An isoleucine on one helix of the target, a DsrE family protein from Thermodesulfobium, offers a hydrophobic spot among charged neighbours. The binder is a nanobody that reaches this site with its CDR1 and CDR3 loops.

Target sequence: MAKKAFIALTSGPDNPEKVIGAFIMANAAFAMDYEVTMWLQSGGVFTAVKGMFERITYKDYDPLEIYVKNFIEQGGKFYLCVCASKARNITEKDLVSNAQIVGAGRAMLDISESDLVMFY

Starting nanobody: QVQLVESGGGLVQAGGSLRLSCTASGYPLRHLTLAWYRQAPGKERELVAAITSDRNTNYADSVKGRFTISRDNTKNTVSLQMDSLKPEDTAVYYCNANYKFKNTGRTLNFWGQGTQVTVSS

A model of the two together, with the target as the first chain:
Amino acid sequence: MAKKAFIALTSGPDNPEKVIGAFIMANAAFAMDYEVTMWLQSGGVFTAVKGMFERITYKDYDPLEIYVKNFIEQGGKFYLCVCASKARNITEKDLVSNAQIVGAGRAMLDISESDLVMFY
Amino acid sequence: QVQLVESGGGLVQAGGSLRLSCTASGYPLRHLTLAWYRQAPGKERELVAAITSDRNTNYADSVKGRFTISRDNTKNTVSLQMDSLKPEDTAVYYCNANYKFKNTGRTLNFWGQGTQVTVSS
């Protein structure tokens, strides 16, 4: 039975170290055979937006772009908060693959079904 | 889904030239180390040339001065210019792209299907 990890990410361009840290933990979860869902809220929604995540870097850390591409390749799912997306004029056409805009009800359902939950 | 597709292989006379090309889809190459490997019948696959994301190059001794690796990140391609070809260069040539994450140690490693190069004497 597949194990599920839920990672909430509320930081974006304002805190690139936190953003990359969340993806480091997503990578670790994939290595332990977890299915990973990343819930994107506040500025975190930008990490799944084409043209935006490519610009998020931090010092000597690996660039976010390669983490996002790897997350998708590993079958990770991005769920973007509908309120945060609307506030920033983000629509489905702006997003990477494996990403969709959903409400808090979906996030709570995924949390309730997850074996691991992390917040950044 | 990541695909690397080689082209430019074929039959050529000794002393001639060929240019191999490899185009990626589904993944940007700009951060990856790109390489060409080759495998002759009955031999193990060997590194021919590599180019890093910051464009440092490395060549097998057997091809130095004759082969040139290059990359075009905007076209998502890596190329191998092969000059002064010899019969011993005959092999299947494979495109490779790889990356090692600094913080986790995990690696990405993508391979093409290969393209035949045959050098006749």

Every structure and binding change here is computed, not measured. Numbering is sequential along each chain, without an antibody scheme. That isoleucine is target I66, and all edits are to the binder. Each variant is built on and compared with the current lead, initially the starting nanobody.

Q: Does Y27S with P28R improve binding, or is it a liability?

A: The pair is a predicted liability. In CDR1, Y27 rests against target I66 and K69, whereas the small serine reaches only K69. R28 trades proline's packing on K69 for a backbone hydrogen bond. New CDR3 contacts with target N70 and E73 apparently fail to compensate.

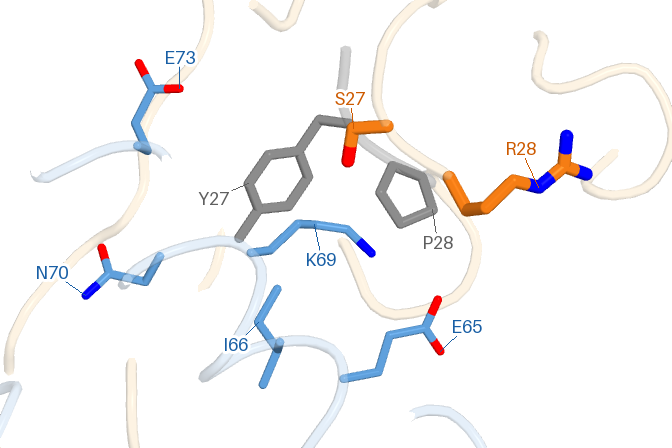
Y27S and P28R near target I66, K69 and E73, with old side chains gray, new ones orange and target residues blue. Here and below, any dashes link polar atoms that lie close in one sampled model; some don't hold up in repeat predictions, and the text doesn't count them.

Q: Is R30N with Y99W favourable or unfavourable for binding?

A: Strongly unfavourable in the model, which cannot place the binder reliably. Neutral asparagine cannot keep R30's salt bridge to target E65. In CDR3, tryptophan lacks the hydroxyl of Y99, a residue that hydrogen-bonds to target D62 and touches I66. Either loss could matter.

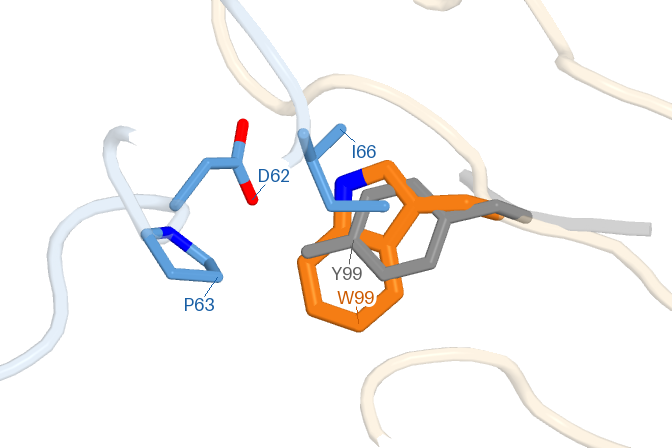
Y99W beside target D62, P63 and I66.

Q: Do N103K and T104I make a better or a worse binder?

A: A better one, by prediction, and this variant becomes the current lead. K103 retains contact with target I24, adds Y61 and hydrogen-bonds to D62 through its backbone. T104 only grazes target I24 and N27, while I104 sits against both and Y67. The larger hydrophobic side chain plausibly fills this patch better, though either edit may contribute.

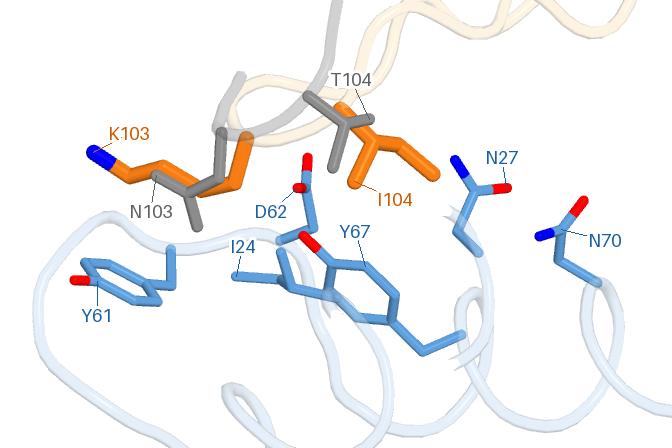
N103K and T104I among target I24, N27, Y61, D62 and Y67.

Q: Do P28N, H31Y and I104T together help or hinder binding?

A: They are predicted to hinder it severely, leaving no dependable pose. In the current lead, P28 touches target K69, and H31 lies against P63 and hydrogen-bonds to E65. Restoring threonine probably undoes I104's packing, but the three effects cannot be separated.

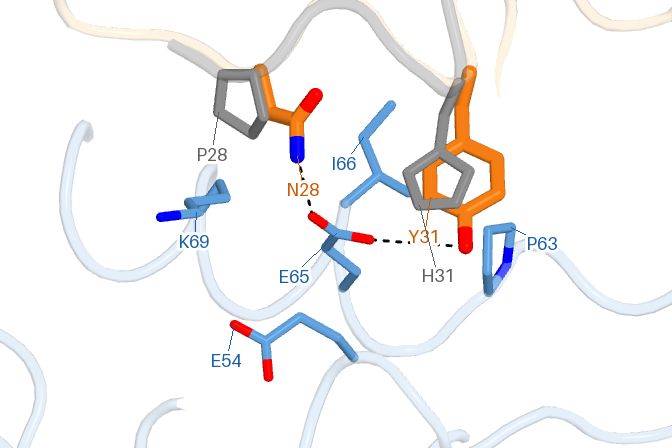
H31Y and P28N near target P63, E65 and K69.

Q: Is K102Y with L108S favourable or unfavourable?

A: Very unfavourable, with no convincing complex predicted. K102 hydrogen-bonds to the backbone of target D60 and, through its own backbone, to D62. Tyrosine removes a positive charge beside these acids, while serine strips away the hydrophobic bulk that L108 sets against target I66.

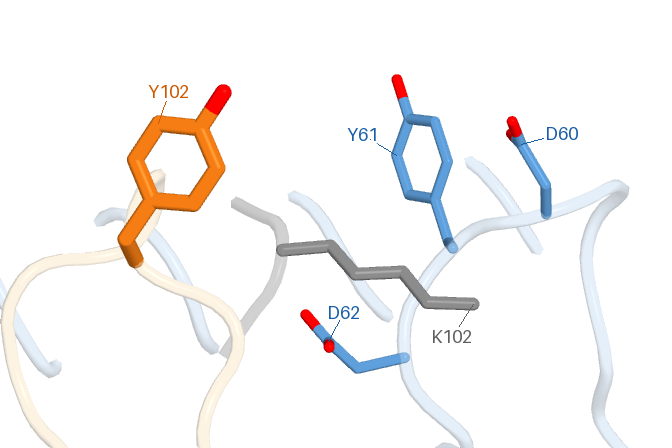
K102Y laid onto the earlier design's pose, by target D60, Y61 and D62.

Q: Would F101G and K102H give a better or a worse binder?

A: A far worse one is expected, and its position is uncertain. F101 spans target D62, I66, Y67 and N70. Glycine removes that whole ring and may loosen the loop, while the shorter, mostly neutral histidine may not reproduce K102's bonding.

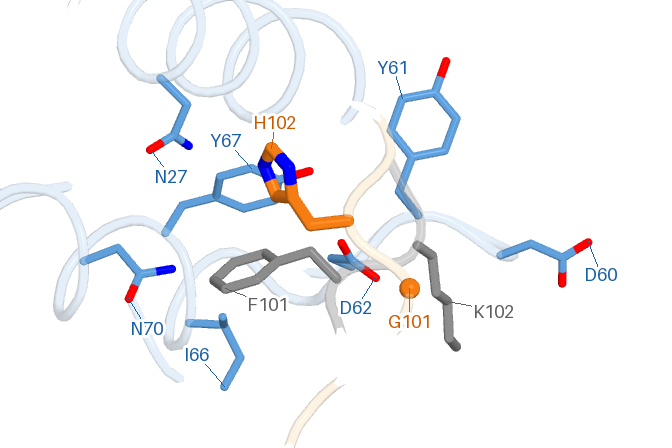
F101G and K102H facing target D60, D62, I66, Y67 and N70.

Q: Are Y99I and I104L an improvement or a liability?

A: A serious predicted liability, without a trustworthy pose. Isoleucine cannot supply Y99's hydrogen bond to target D62. Leucine keeps position 104 hydrophobic but branches differently, so its fit against target I24, N27 and Y67 could also suffer.

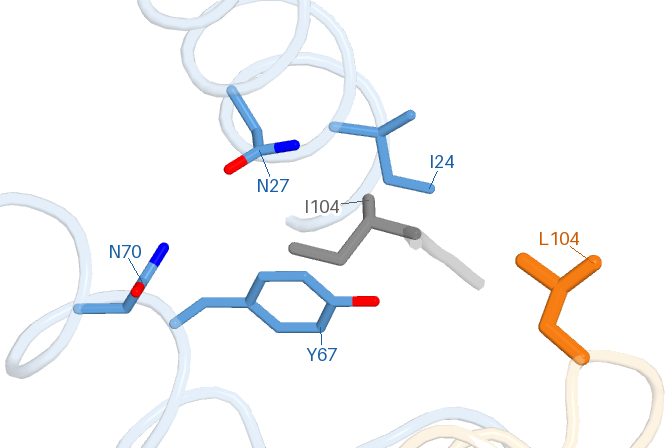
I104L laid onto the earlier design's pose, near target I24, N27 and Y67.

Q: Is the combination of R30K, L32M and I104N favourable or unfavourable?

A: Unfavourable, the model says. K30 preserves the salt bridge to target E65, while M32 loses leucine's faint contact with I66. Polar N104 merely brushes target I24 and N27 and leaves Y67, a likely cost. Binder F101 and R106 also let go of target N70, although binder V2 gains a hold on E73.

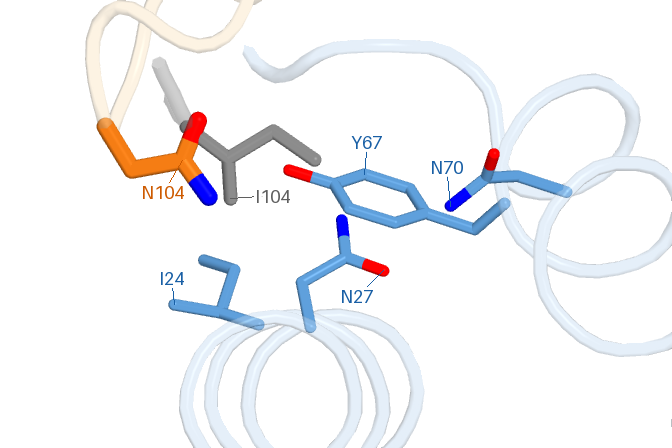
I104N beside target I24, N27, Y67 and N70.

Q: Do F101E and L108M make the binder better or worse?

A: Much worse in prediction, with no settled binding position. Glutamate replaces the ring covering target I66 and Y67 with a negative charge near D62, probably a poor match. Methionine at 108, also facing I66, is chemically the milder change.

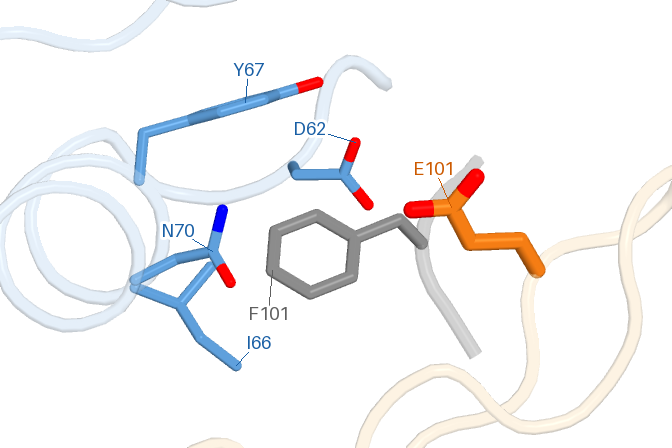
F101E laid onto the earlier design's pose, by target D62, I66, Y67 and N70.

Q: Do G26F, P28N and H31Y improve binding or detract from it?

A: They improve predicted binding, and the variant becomes the current lead. Where glycine has no lasting contact, F26 lies against target K69 and I72 and forms a backbone hydrogen bond to K69. Y31 preserves histidine's contacts with target P63 and E65, while N28 only skims E65 and K69. Binder K103 leaves target I24.

P28N and H31Y fare badly alongside I104T, so their setting matters. The new surface covered by F26 is a plausible source of this gain.

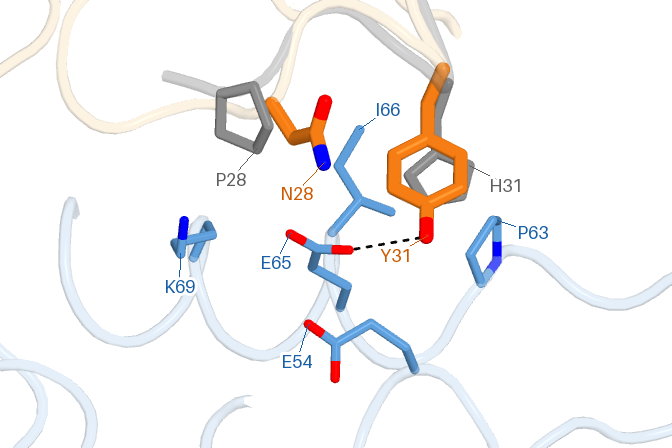
H31Y and P28N alongside target P63, E65 and K69.

Q: Is Y27F with L32R favourable or unfavourable?

A: Sharply unfavourable, and the modelled placement is unreliable. Phenylalanine keeps the ring that meets target I66 and K69 but drops its hydroxyl. Arginine brings a charge to where L32 lightly touches hydrophobic I66. Either could be responsible.

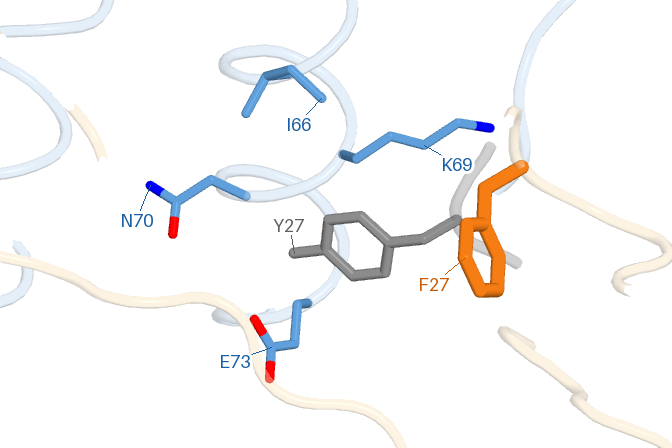
Y27F near target I66, K69, N70 and E73.

Q: Do F26Q and F101Y yield a better or a worse binder?

A: A far worse predicted binder. Q26 hardly reaches target K69, losing both the backbone bond and I72. Y101 gains a hydrogen bond to the backbone of target I66 but gives up N70, and binder Y31 loses its bond to target E65. The added polarity seems a poor exchange for the lost packing.

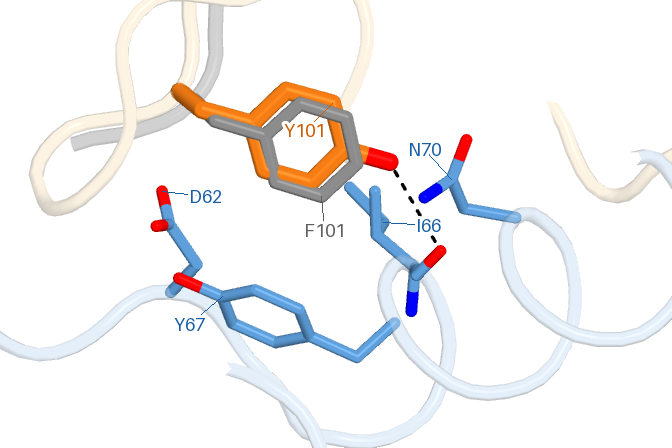
F101Y among target D62, I66, Y67 and N70.

Q: Does K102N with L108I help binding, or is it a liability?

A: A liability, as computed. N102 keeps lysine's contacts and adds a hydrogen bond to the backbone of target D62, while I108 still meets target I66. The contacts do not explain the decline, though losing positive charge near two aspartates might.

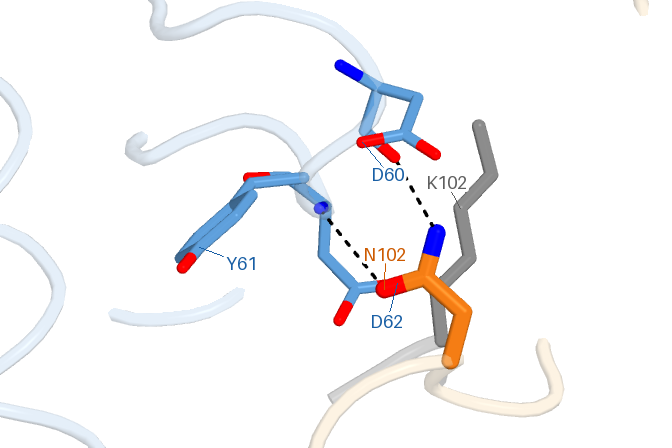
K102N beside target D60, Y61 and D62.

Q: Are L32F and K103E favourable or unfavourable together?

A: Favourable in the model, so this becomes the current lead. F32 settles against target I66, which leucine scarcely reaches. E103 exchanges contacts with target Y61 and D62 for I24, and binder N28 packs against target E65. The gain comes despite losing R30's salt bridge and I104's contacts with target I24 and N27, perhaps because I66 is better covered.

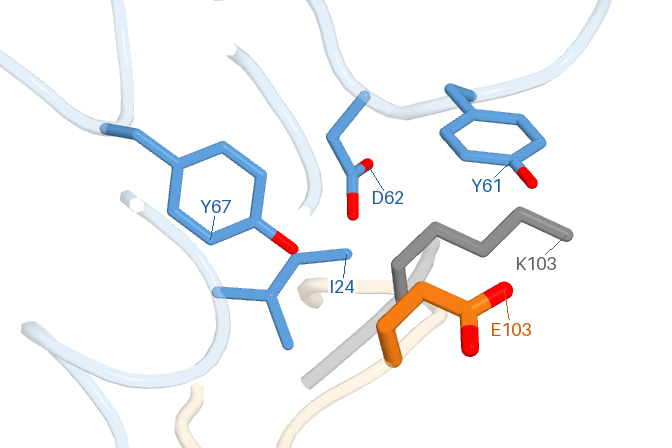
K103E near target I24, Y61, D62 and Y67.

Q: Would Y99E, F101Y and K102R make a better or a worse binder?

A: Far worse, according to a prediction that finds no credible pose. Glutamate puts a negative charge where Y99 bonds to target D62, inviting repulsion. Y101 adds a hydroxyl to the ring against target I66 and Y67, and R102 keeps lysine's charge but changes its shape. No single edit can be blamed.

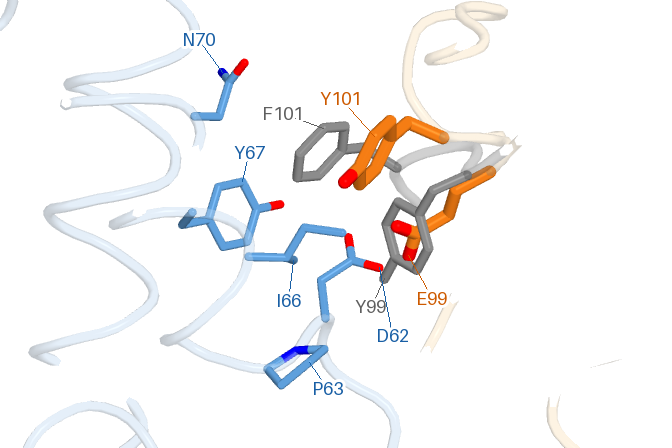
F101Y and Y99E laid onto the earlier design's pose, near target D62, I66 and Y67.

The best design overall carries G26F, P28N, H31Y, L32F, N103E and T104I. It is predicted to bind far better than the start, with a confidently modelled interface.

Final nanobody: QVQLVESGGGLVQAGGSLRLSCTASFYNLRYFTLAWYRQAPGKERELVAAITSDRNTNYADSVKGRFTISRDNTKNTVSLQMDSLKPEDTAVYYCNANYKFKEIGRTLNFWGQGTQVTVSS

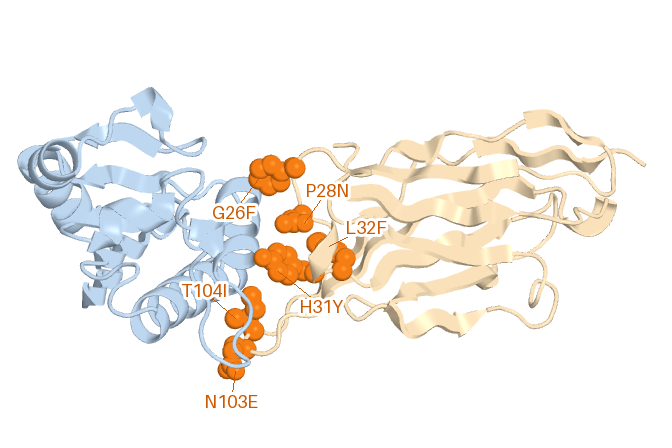
The whole final complex, with the target pale blue, the binder pale orange and side chains that differ from the start as orange spheres.

The predictions favor surrounding target I66 with aromatic and hydrophobic side chains: binder F32, Y99, F101 and L108. They favor further packing from F26 on target K69 and I72, and from I104 on target Y67. The target's acids suit hydrogen-bonding partners, with Y99 and K102 at D62, K102 at the backbone of D60, and N28 and Y31 at E65. Binder Y27 and R106 add bonds to target E73 and N70, respectively, while the R30 salt bridge appears dispensable.

The predictions discourage shrinking or charging the residues around target I66, putting polar side chains at binder positions 26 and 104, and replacing Y99, F101 or K102. Because the edits come in groups, each of these preferences remains an inference.